A helical methionine offers a binder both a side chain to lean on and a backbone to hydrogen-bond with. It belongs to the target, a carboxypeptidase regulatory-like domain-containing protein from Pirellulaceae.

Target sequence: MATIYRCALCAFMLISLGCYQDHGLPLEEVSGLVTQDGTPLEGVTLEFRPESGRTSFGRTDSAGKYQLQYTETIDGGMIGKHTVEIRVPQRQPSQIPGFAEMDKEERMMLMKYDRVTWPNAVAVTEGNDNVIDFELNEAN

Starting minibinder, 65 residues: HKEKRYKIKLFLYLANDPDDVEVKMKAEVTEEELLKIIAIMREIRKIAKKNKILMVAQLSVEQVN

Co-folded model of the target and the binder:
Amino acid sequence: MATIYRCALCAFMLISLGCYQDHGLPLEEVSGLVTQDGTPLEGVTLEFRPESGRTSFGRTDSAGKYQLQYTETIDGGMIGKHTVEIRVPQRQPSQIPGFAEMDKEERMMLMKYDRVTWPNAVAVTEGNDNVIDFELNEAN
Amino acid sequence: HKEKRYKIKLFLYLANDPDDVEVKMKAEVTEEELLKIIAIMREIRKIAKKNKILMVAQLSVEQVN
């Protein structure tokens, strides 16, 4: 019985090591929180445009938290400076005929939004946690 | 009864190796044209999902009459 525990533990460690993925791109994980006047905002789209390379996108969840996607299967953003565009959905539904019968993805595409260009470049750095929060208010 | 017209702003981004595709369009369209655009976007989304292409799309619509 003790031998089974030892074997299972070793297999778990090997499986964990085998799950490591090295895509070879200069990417780092990026996450954060979007708030307005201290209130987390759901459904916000973040667009991180690097000086060189592909744009990464994030969307905030019900807690106002986002993680950047580089592709459908690769998370993160390019190391370096980014220009950030933030799209905040308005609460009012679209007046498009049949809107309520559309699926969630289509309704989210058709929502009206307020566009905010973040005033400062945002850096994604190697070797650090890239937790980048955005506090939206009238001064911003 | 008057024909409905809409101002639209389309943003479409596709993370399609090796180069991304980005489309931005502003237009004023009829209701028939608007519904055709929505149907086209729906088909593009289906193709992107099938091919594991990250798609980000927003279609802002404002009725103007």
């Amino acid at each position: 019985m003790a031998t089974i525990y030892r074997c299972a533990l070793c297999a778990f460690m090997l499986i964990s090591l085998g799950c490591y993925q090295d895509h070879g791109l200069p990417l780092e994980e990026v996450s954060g929180l979007v708030t307005q006047d201290g209130t987390p905002l759901e459904g916000v789209t973040l667009e991180f445009r690097p000086e060189s390379g592909r744009t990464s996108f994030g969307r905030t969840d019900s807690a106002g938290k986002y993680q950047l996607q580089y592709t459908e299967t690769i998370d993160g953003g390019m190391i370096g400076k980014h220009t950030v565009e933030i799209r905040v959905p308005q609460r009012q539904p679209s007046q498009i005929p049949g809107f309520a019968e559309m699926d969630k993805e289509e309704r989210m595409m058709l929502m009206k939004y307020d566009r905010v260009t973040w005033p400062n470049a945002v850096a994604v750095t190697e070797g650090n946690d890239n937790v980048i929060d955005f506090e939206l208010n009238e001064a911003n | 009864h008057k024909e409905k017209r809409y101002k639209i702003k389309l943003f479409l981004y596709l993370a399609n190796d090796p180069d991304d595709v980005e489309v931005k369009m502003k237009a004023e369209v009829t209701e028939e044209e608007l519904l055709k655009i929505i149907a086209i976007m729906r088909e593009i989304r289906k193709i992107a999902k099938k091919n594991k292409i990250l798609m980000v799309a927003q279609l802002s619509v404002e009725q103007v009459n």

All structures and binding changes here come from a model's assessment of each interface, not from measurement.

That methionine, target Met109, meets the binder's helix and third strand, while the first two strands reach target Arg49, Arg54 and Phe57. Each variant mutates the working design, the best binder so far.

Arg42Gln, in the binder's helix, is predicted to be severely damaging. The arginine forms a salt bridge with target Glu106, and with glutamine the binder cannot be placed reliably. A shorter, neutral amide is probably a poor substitute for that charge pairing.

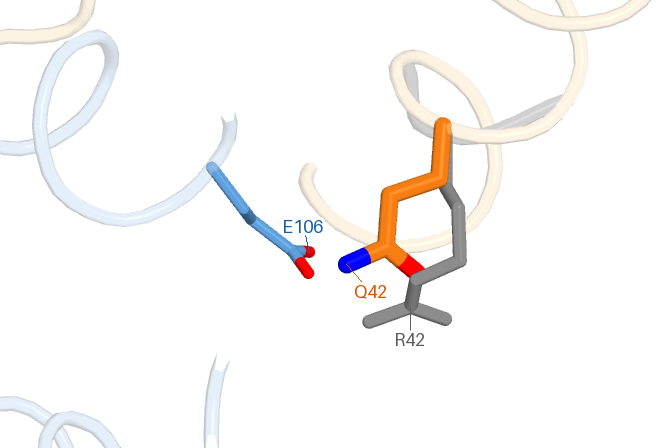
Arg42Gln overlaid on the earlier pose, with the old side chain gray, the new one orange and target Glu106 blue. Throughout, dashed lines are the polar contacts of just the one model drawn; the discussion ignores those that don't recur across predictions.

With Glu22Phe in the second strand and Met41Glu in the helix, predicted affinity falls steeply. The original residues pair with target Arg49 and rest against target Met109, respectively; the variant yields no trustworthy complex. A carboxylate beside nonpolar Met109 may be costly, but either mutation could be responsible.

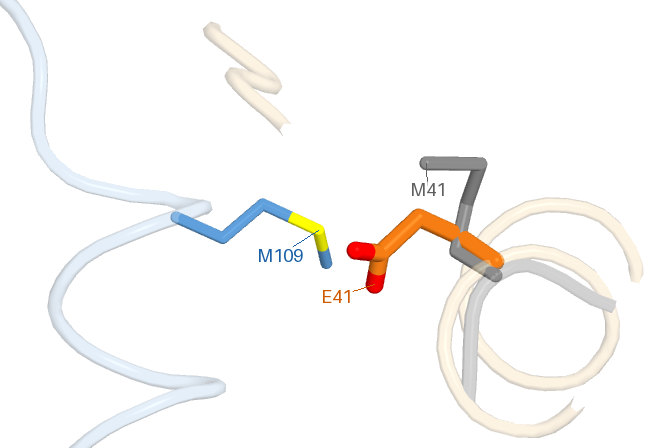
Met41Glu overlaid on the earlier pose, beside target Met109.

Ala57Gly, in the third strand, is predicted to be tolerated. Losing the methyl group nearly ends contact with target Met109, and binder Asp20 loses its salt bridge to target Arg54. Neither interaction seems essential, but with nothing gained, alanine stays.

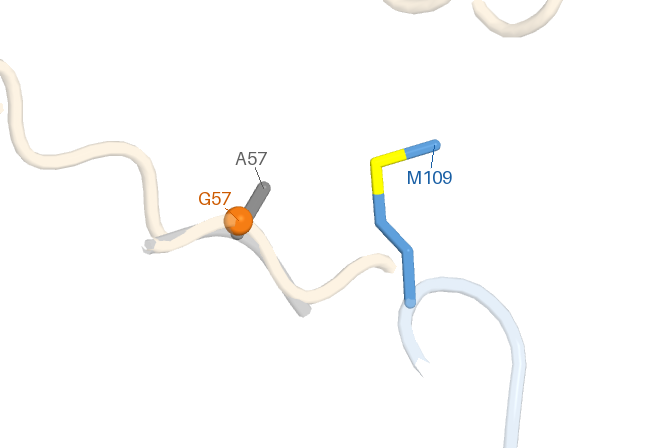
Ala57Gly beside target Met109.

Val56Phe, on the same strand, leaves predicted affinity about level. Like valine, the ring lies against target Phe57, and it also reaches Thr45. This spot apparently accommodates extra bulk without rewarding it, and valine is retained.

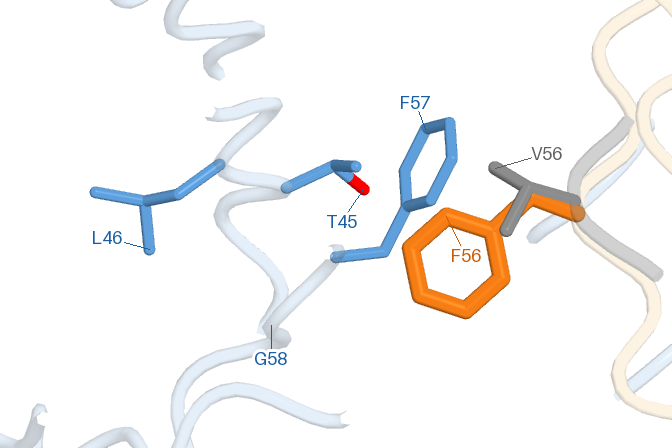
Val56Phe with target Thr45, Leu46, Phe57 and Gly58.

The helix mutation Leu34Phe is predicted to be tolerated. Leucine has no persistent partner, whereas phenylalanine meets target Ile96, Pro97 and Leu110. The contacts do not explain why this hydrophobic match brings no benefit. The working design is unchanged.

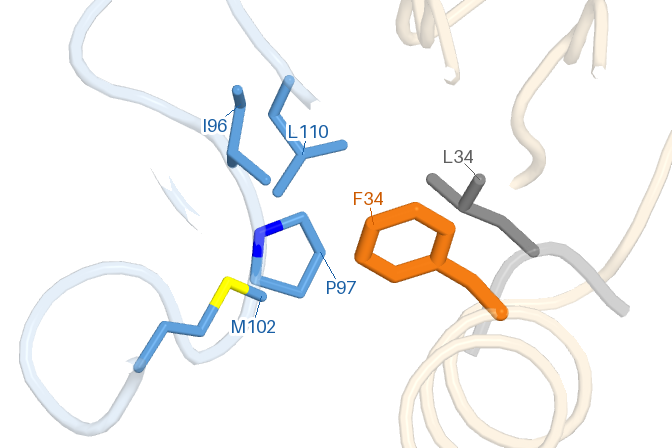
Leu34Phe with target Ile96, Pro97, Met102 and Leu110.

Ile38Phe, one helical turn along, is predicted to be advantageous. Isoleucine touches target Leu110; phenylalanine spans Ile96, Met102 and Leu110, probably filling this nonpolar patch more completely. Binder Tyr6 and Leu34 also settle against target Pro97, and binder Leu59 against target Met109, although the Asp20 salt bridge is lost. This becomes the working design.

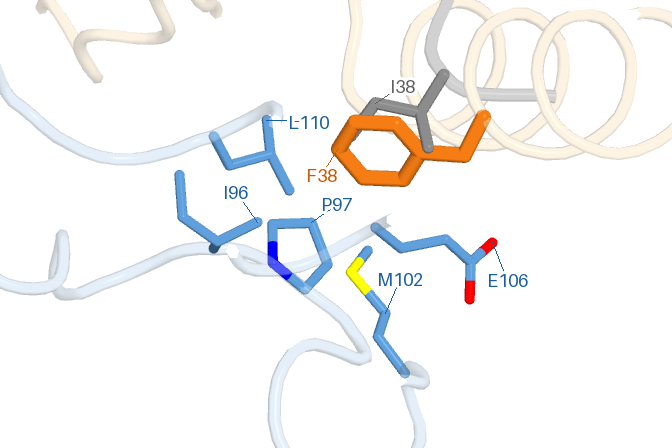
Ile38Phe with target Ile96, Pro97, Met102, Glu106 and Leu110.

When Arg45Lys in the helix joins Leu54Phe and Leu59Phe in the third strand, predicted affinity falls sharply. Beforehand, Arg45 pairs with target Asp103 and Glu106, Leu54 lies on the target's Gln69 loop, and Leu59 contacts target Met109 and Leu110. Afterward, no dependable arrangement emerges. Shorter reach or added bulk could be at fault, and all three mutations are dropped.

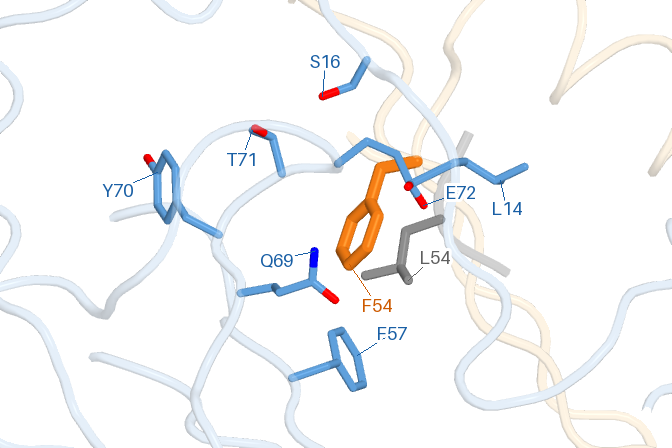
Leu54Phe with target residues including Phe57, Gln69, Thr71 and Glu72.

Asp17Glu in a loop and Glu43Lys in the helix are together predicted to be advantageous. The longer acid keeps the salt bridge to target Arg54, despite nearing the like charge of target Asp22. Position 43 has no lasting contact either way. Elsewhere, binder Asn16 gains a backbone hydrogen bond to Arg54, and binder Lys49 pairs with target Glu105. Neither mutation can be credited alone; both are carried forward.

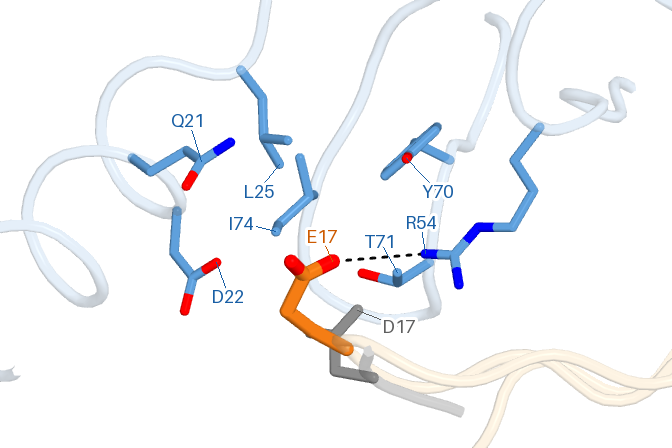
Asp17Glu with target residues including Asp22, Arg54 and Ile74.

With Asn16Ser and Pro18Arg in that loop and Ile44Leu in the helix, predicted affinity rises. Serine preserves the backbone hydrogen bond to target Arg54, position 18 still only grazes that arginine, and position 44 remains without a regular partner. Binder Leu54 trades target Glu72 for Gln69. These contacts offer no clear explanation, but all three mutations enter the working design.

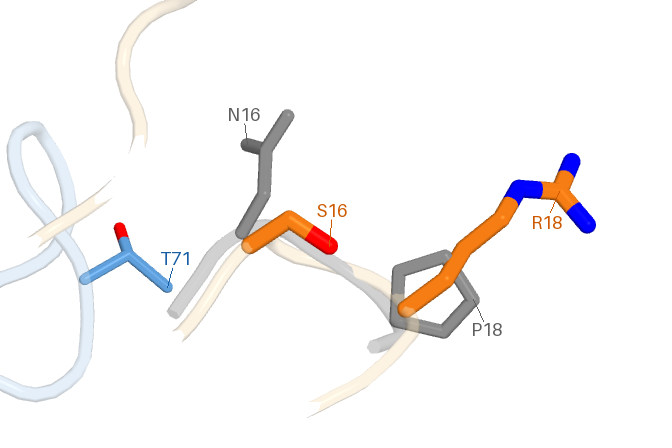
Asn16Ser and Pro18Arg with target Thr71.

Combining Phe38Tyr with Leu59Phe is predicted to be strongly damaging. Tyrosine still meets target Ile96, Met102 and Leu110, and position 59 keeps its packing and its backbone hydrogen bond to target Met109. A hydroxyl in nonpolar surroundings or an ill-fitting ring might be to blame, though the contacts reveal neither. The pair is discarded.

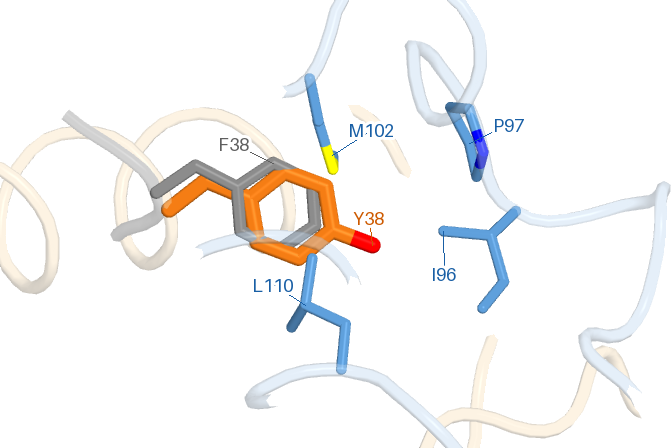
Phe38Tyr with target Ile96, Pro97, Met102 and Leu110.

Glu31Arg in the helix, together with Leu59Ile, makes predicted affinity fall a long way. Position 31 still rests on target Pro97, and isoleucine retains leucine's partners, target Met109 and Leu110. Branching nearer the backbone or the charge reversal may matter, but the unchanged contacts leave the cause open. Neither is kept.

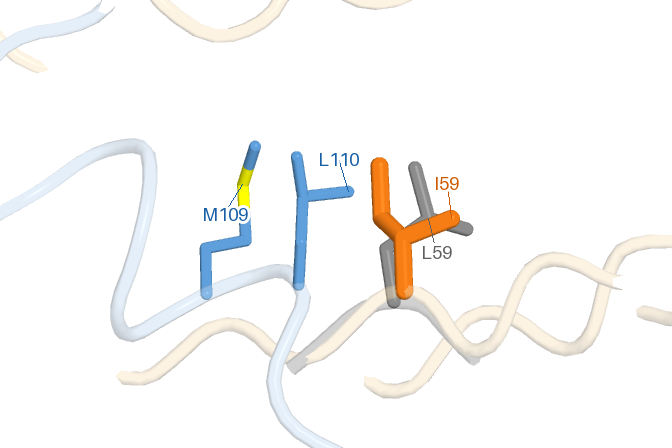
Leu59Ile with target Met109 and Leu110.

Glu62Asn, in the third strand, is predicted to be advantageous. Glutamate has no stable partner, while asparagine hydrogen-bonds to target Lys112. An acid might seem the natural match for lysine, yet the shorter amide appears better placed. The working design takes up Asn62.

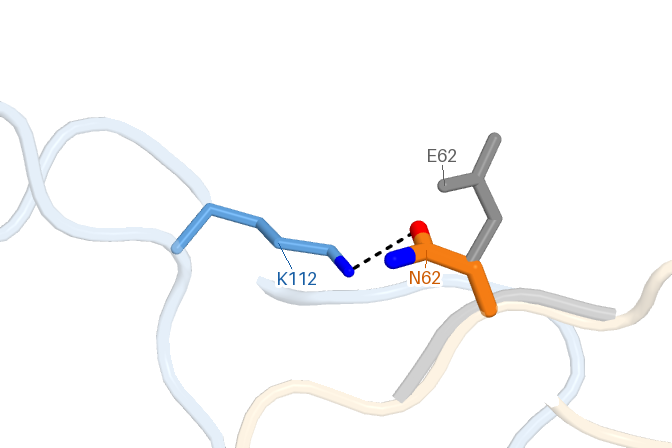
Glu62Asn beside target Lys112.

For Leu35Val in the helix with Gln63Tyr in the third strand, predicted affinity falls. The positions still touch target Pro97 and Gln95, respectively, but binder Asp19 loses a backbone hydrogen bond to target Arg54. That loss or a poorer local fit may contribute, and the variant is set aside.

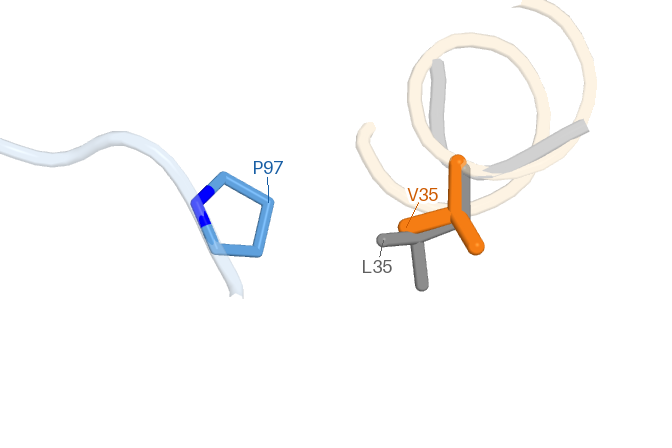
Leu35Val beside target Pro97.

The loop mutation Asp19Tyr is predicted to be highly damaging. Aspartate takes part in the backbone hydrogen bond with target Arg54; with tyrosine, the binder's placement becomes uncertain. A small acid may support the loop's shape and suit the nearby positive charge better than a bulky ring does. Aspartate stays.

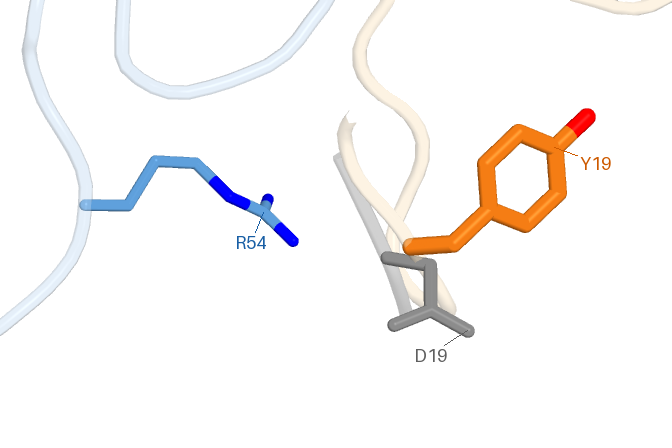
Asp19Tyr beside target Arg54.

Tyr13Trp, in the first strand, is predicted to be damaging. Tyrosine lies against target Phe57, whereas tryptophan meets Thr55 instead. Binder Phe11 also leaves Phe57, and binder Glu22 parts from target Arg49. The larger ring seems to unsettle its neighbors and is not adopted.

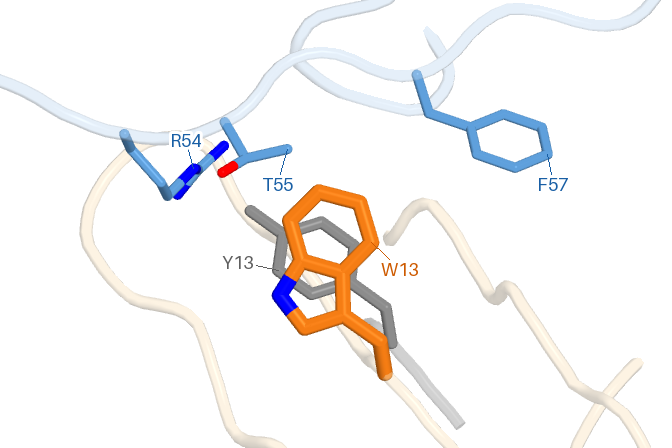
Tyr13Trp with target Arg54, Thr55 and Phe57.

With Val61Thr in the third strand, predicted affinity falls drastically. Valine sits against target Ile96 and makes a backbone hydrogen bond to target Lys112; threonine gives no convincing complex. Because the side chains are similar in size and branching, polarity is the likely problem. Valine remains.

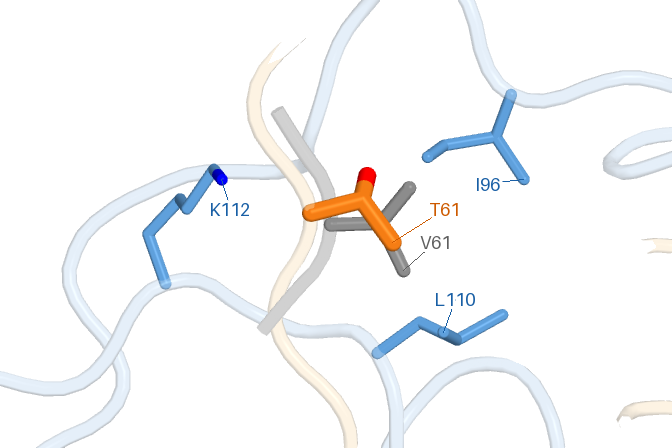
Val61Thr overlaid on the earlier pose, with target Ile96, Leu110 and Lys112.

Glu22Asp is predicted to be tolerated. The shorter acid gives up the salt bridge to target Arg49 but also withdraws from the like charge of target Glu47. Lost attraction and relieved repulsion may cancel, and the working design keeps glutamate.

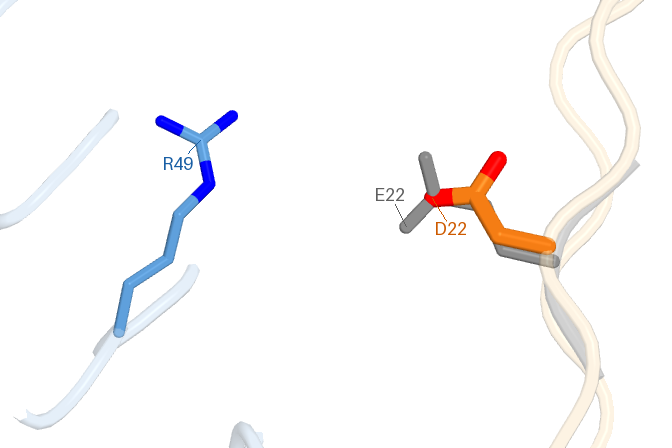
Glu22Asp with target Arg49.

When Glu22Arg accompanies Leu54Gln, predicted affinity falls. Arginine pairs with target Glu47 in place of the bridge to Arg49, and position 54 moves from target Gln69 and Thr71 to Thr71 and Glu72. Losing leucine's nonpolar surface may outweigh the new charge pair, although the effects cannot be separated. Both mutations are dropped.

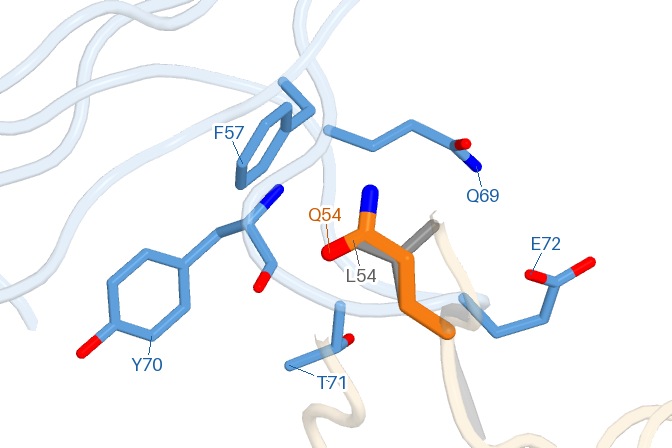
Leu54Gln with target Phe57, Gln69, Tyr70, Thr71 and Glu72.

The best design overall carries Asn16Ser, Asp17Glu, Pro18Arg, Ile38Phe, Glu43Lys, Ile44Leu and Glu62Asn, and its predicted binding is far better than that of the start, with a confidently modelled interface.

Final sequence: HKEKRYKIKLFLYLASERDDVEVKMKAEVTEEELLKIFAIMRKLRKIAKKNKILMVAQLSVNQVN

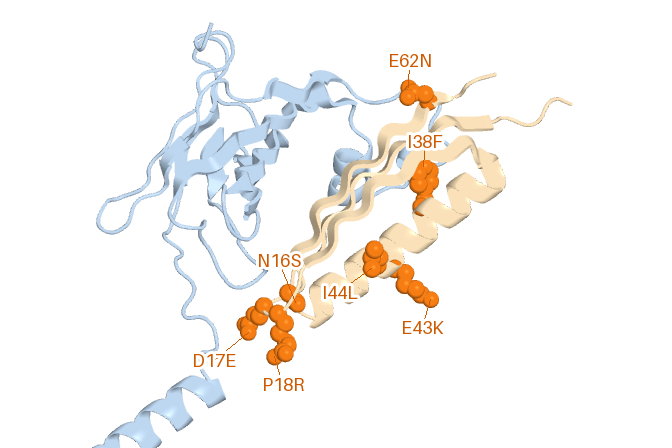
The final complex, with the target pale blue, the binder pale orange and side chains that differ from the start as orange spheres.

The predictions favor a binder that covers target Ile96, Met102, Met109 and Leu110 with nonpolar side chains. Single mutations support phenylalanine at binder position 38 and valine at 61. Met41 and Leu59 complete this surface, and Leu54 covers the target's Gln69 loop; these look worth preserving, though they are changed only alongside other residues. Binder Phe11, Tyr13 and Val56 form another patch around target Phe57.

Among polar residues, the predictions favor arginine at 42 facing target Glu106, asparagine at 62 facing target Lys112, and aspartate at 19 in the loop beside target Arg54. They argue against a hydroxyl at 61, a neutral amide at 42, and bulkier side chains at 13 or 19. Extra contact alone is no guide: phenylalanine at 34 or 56 touches more of the target without raising predicted affinity.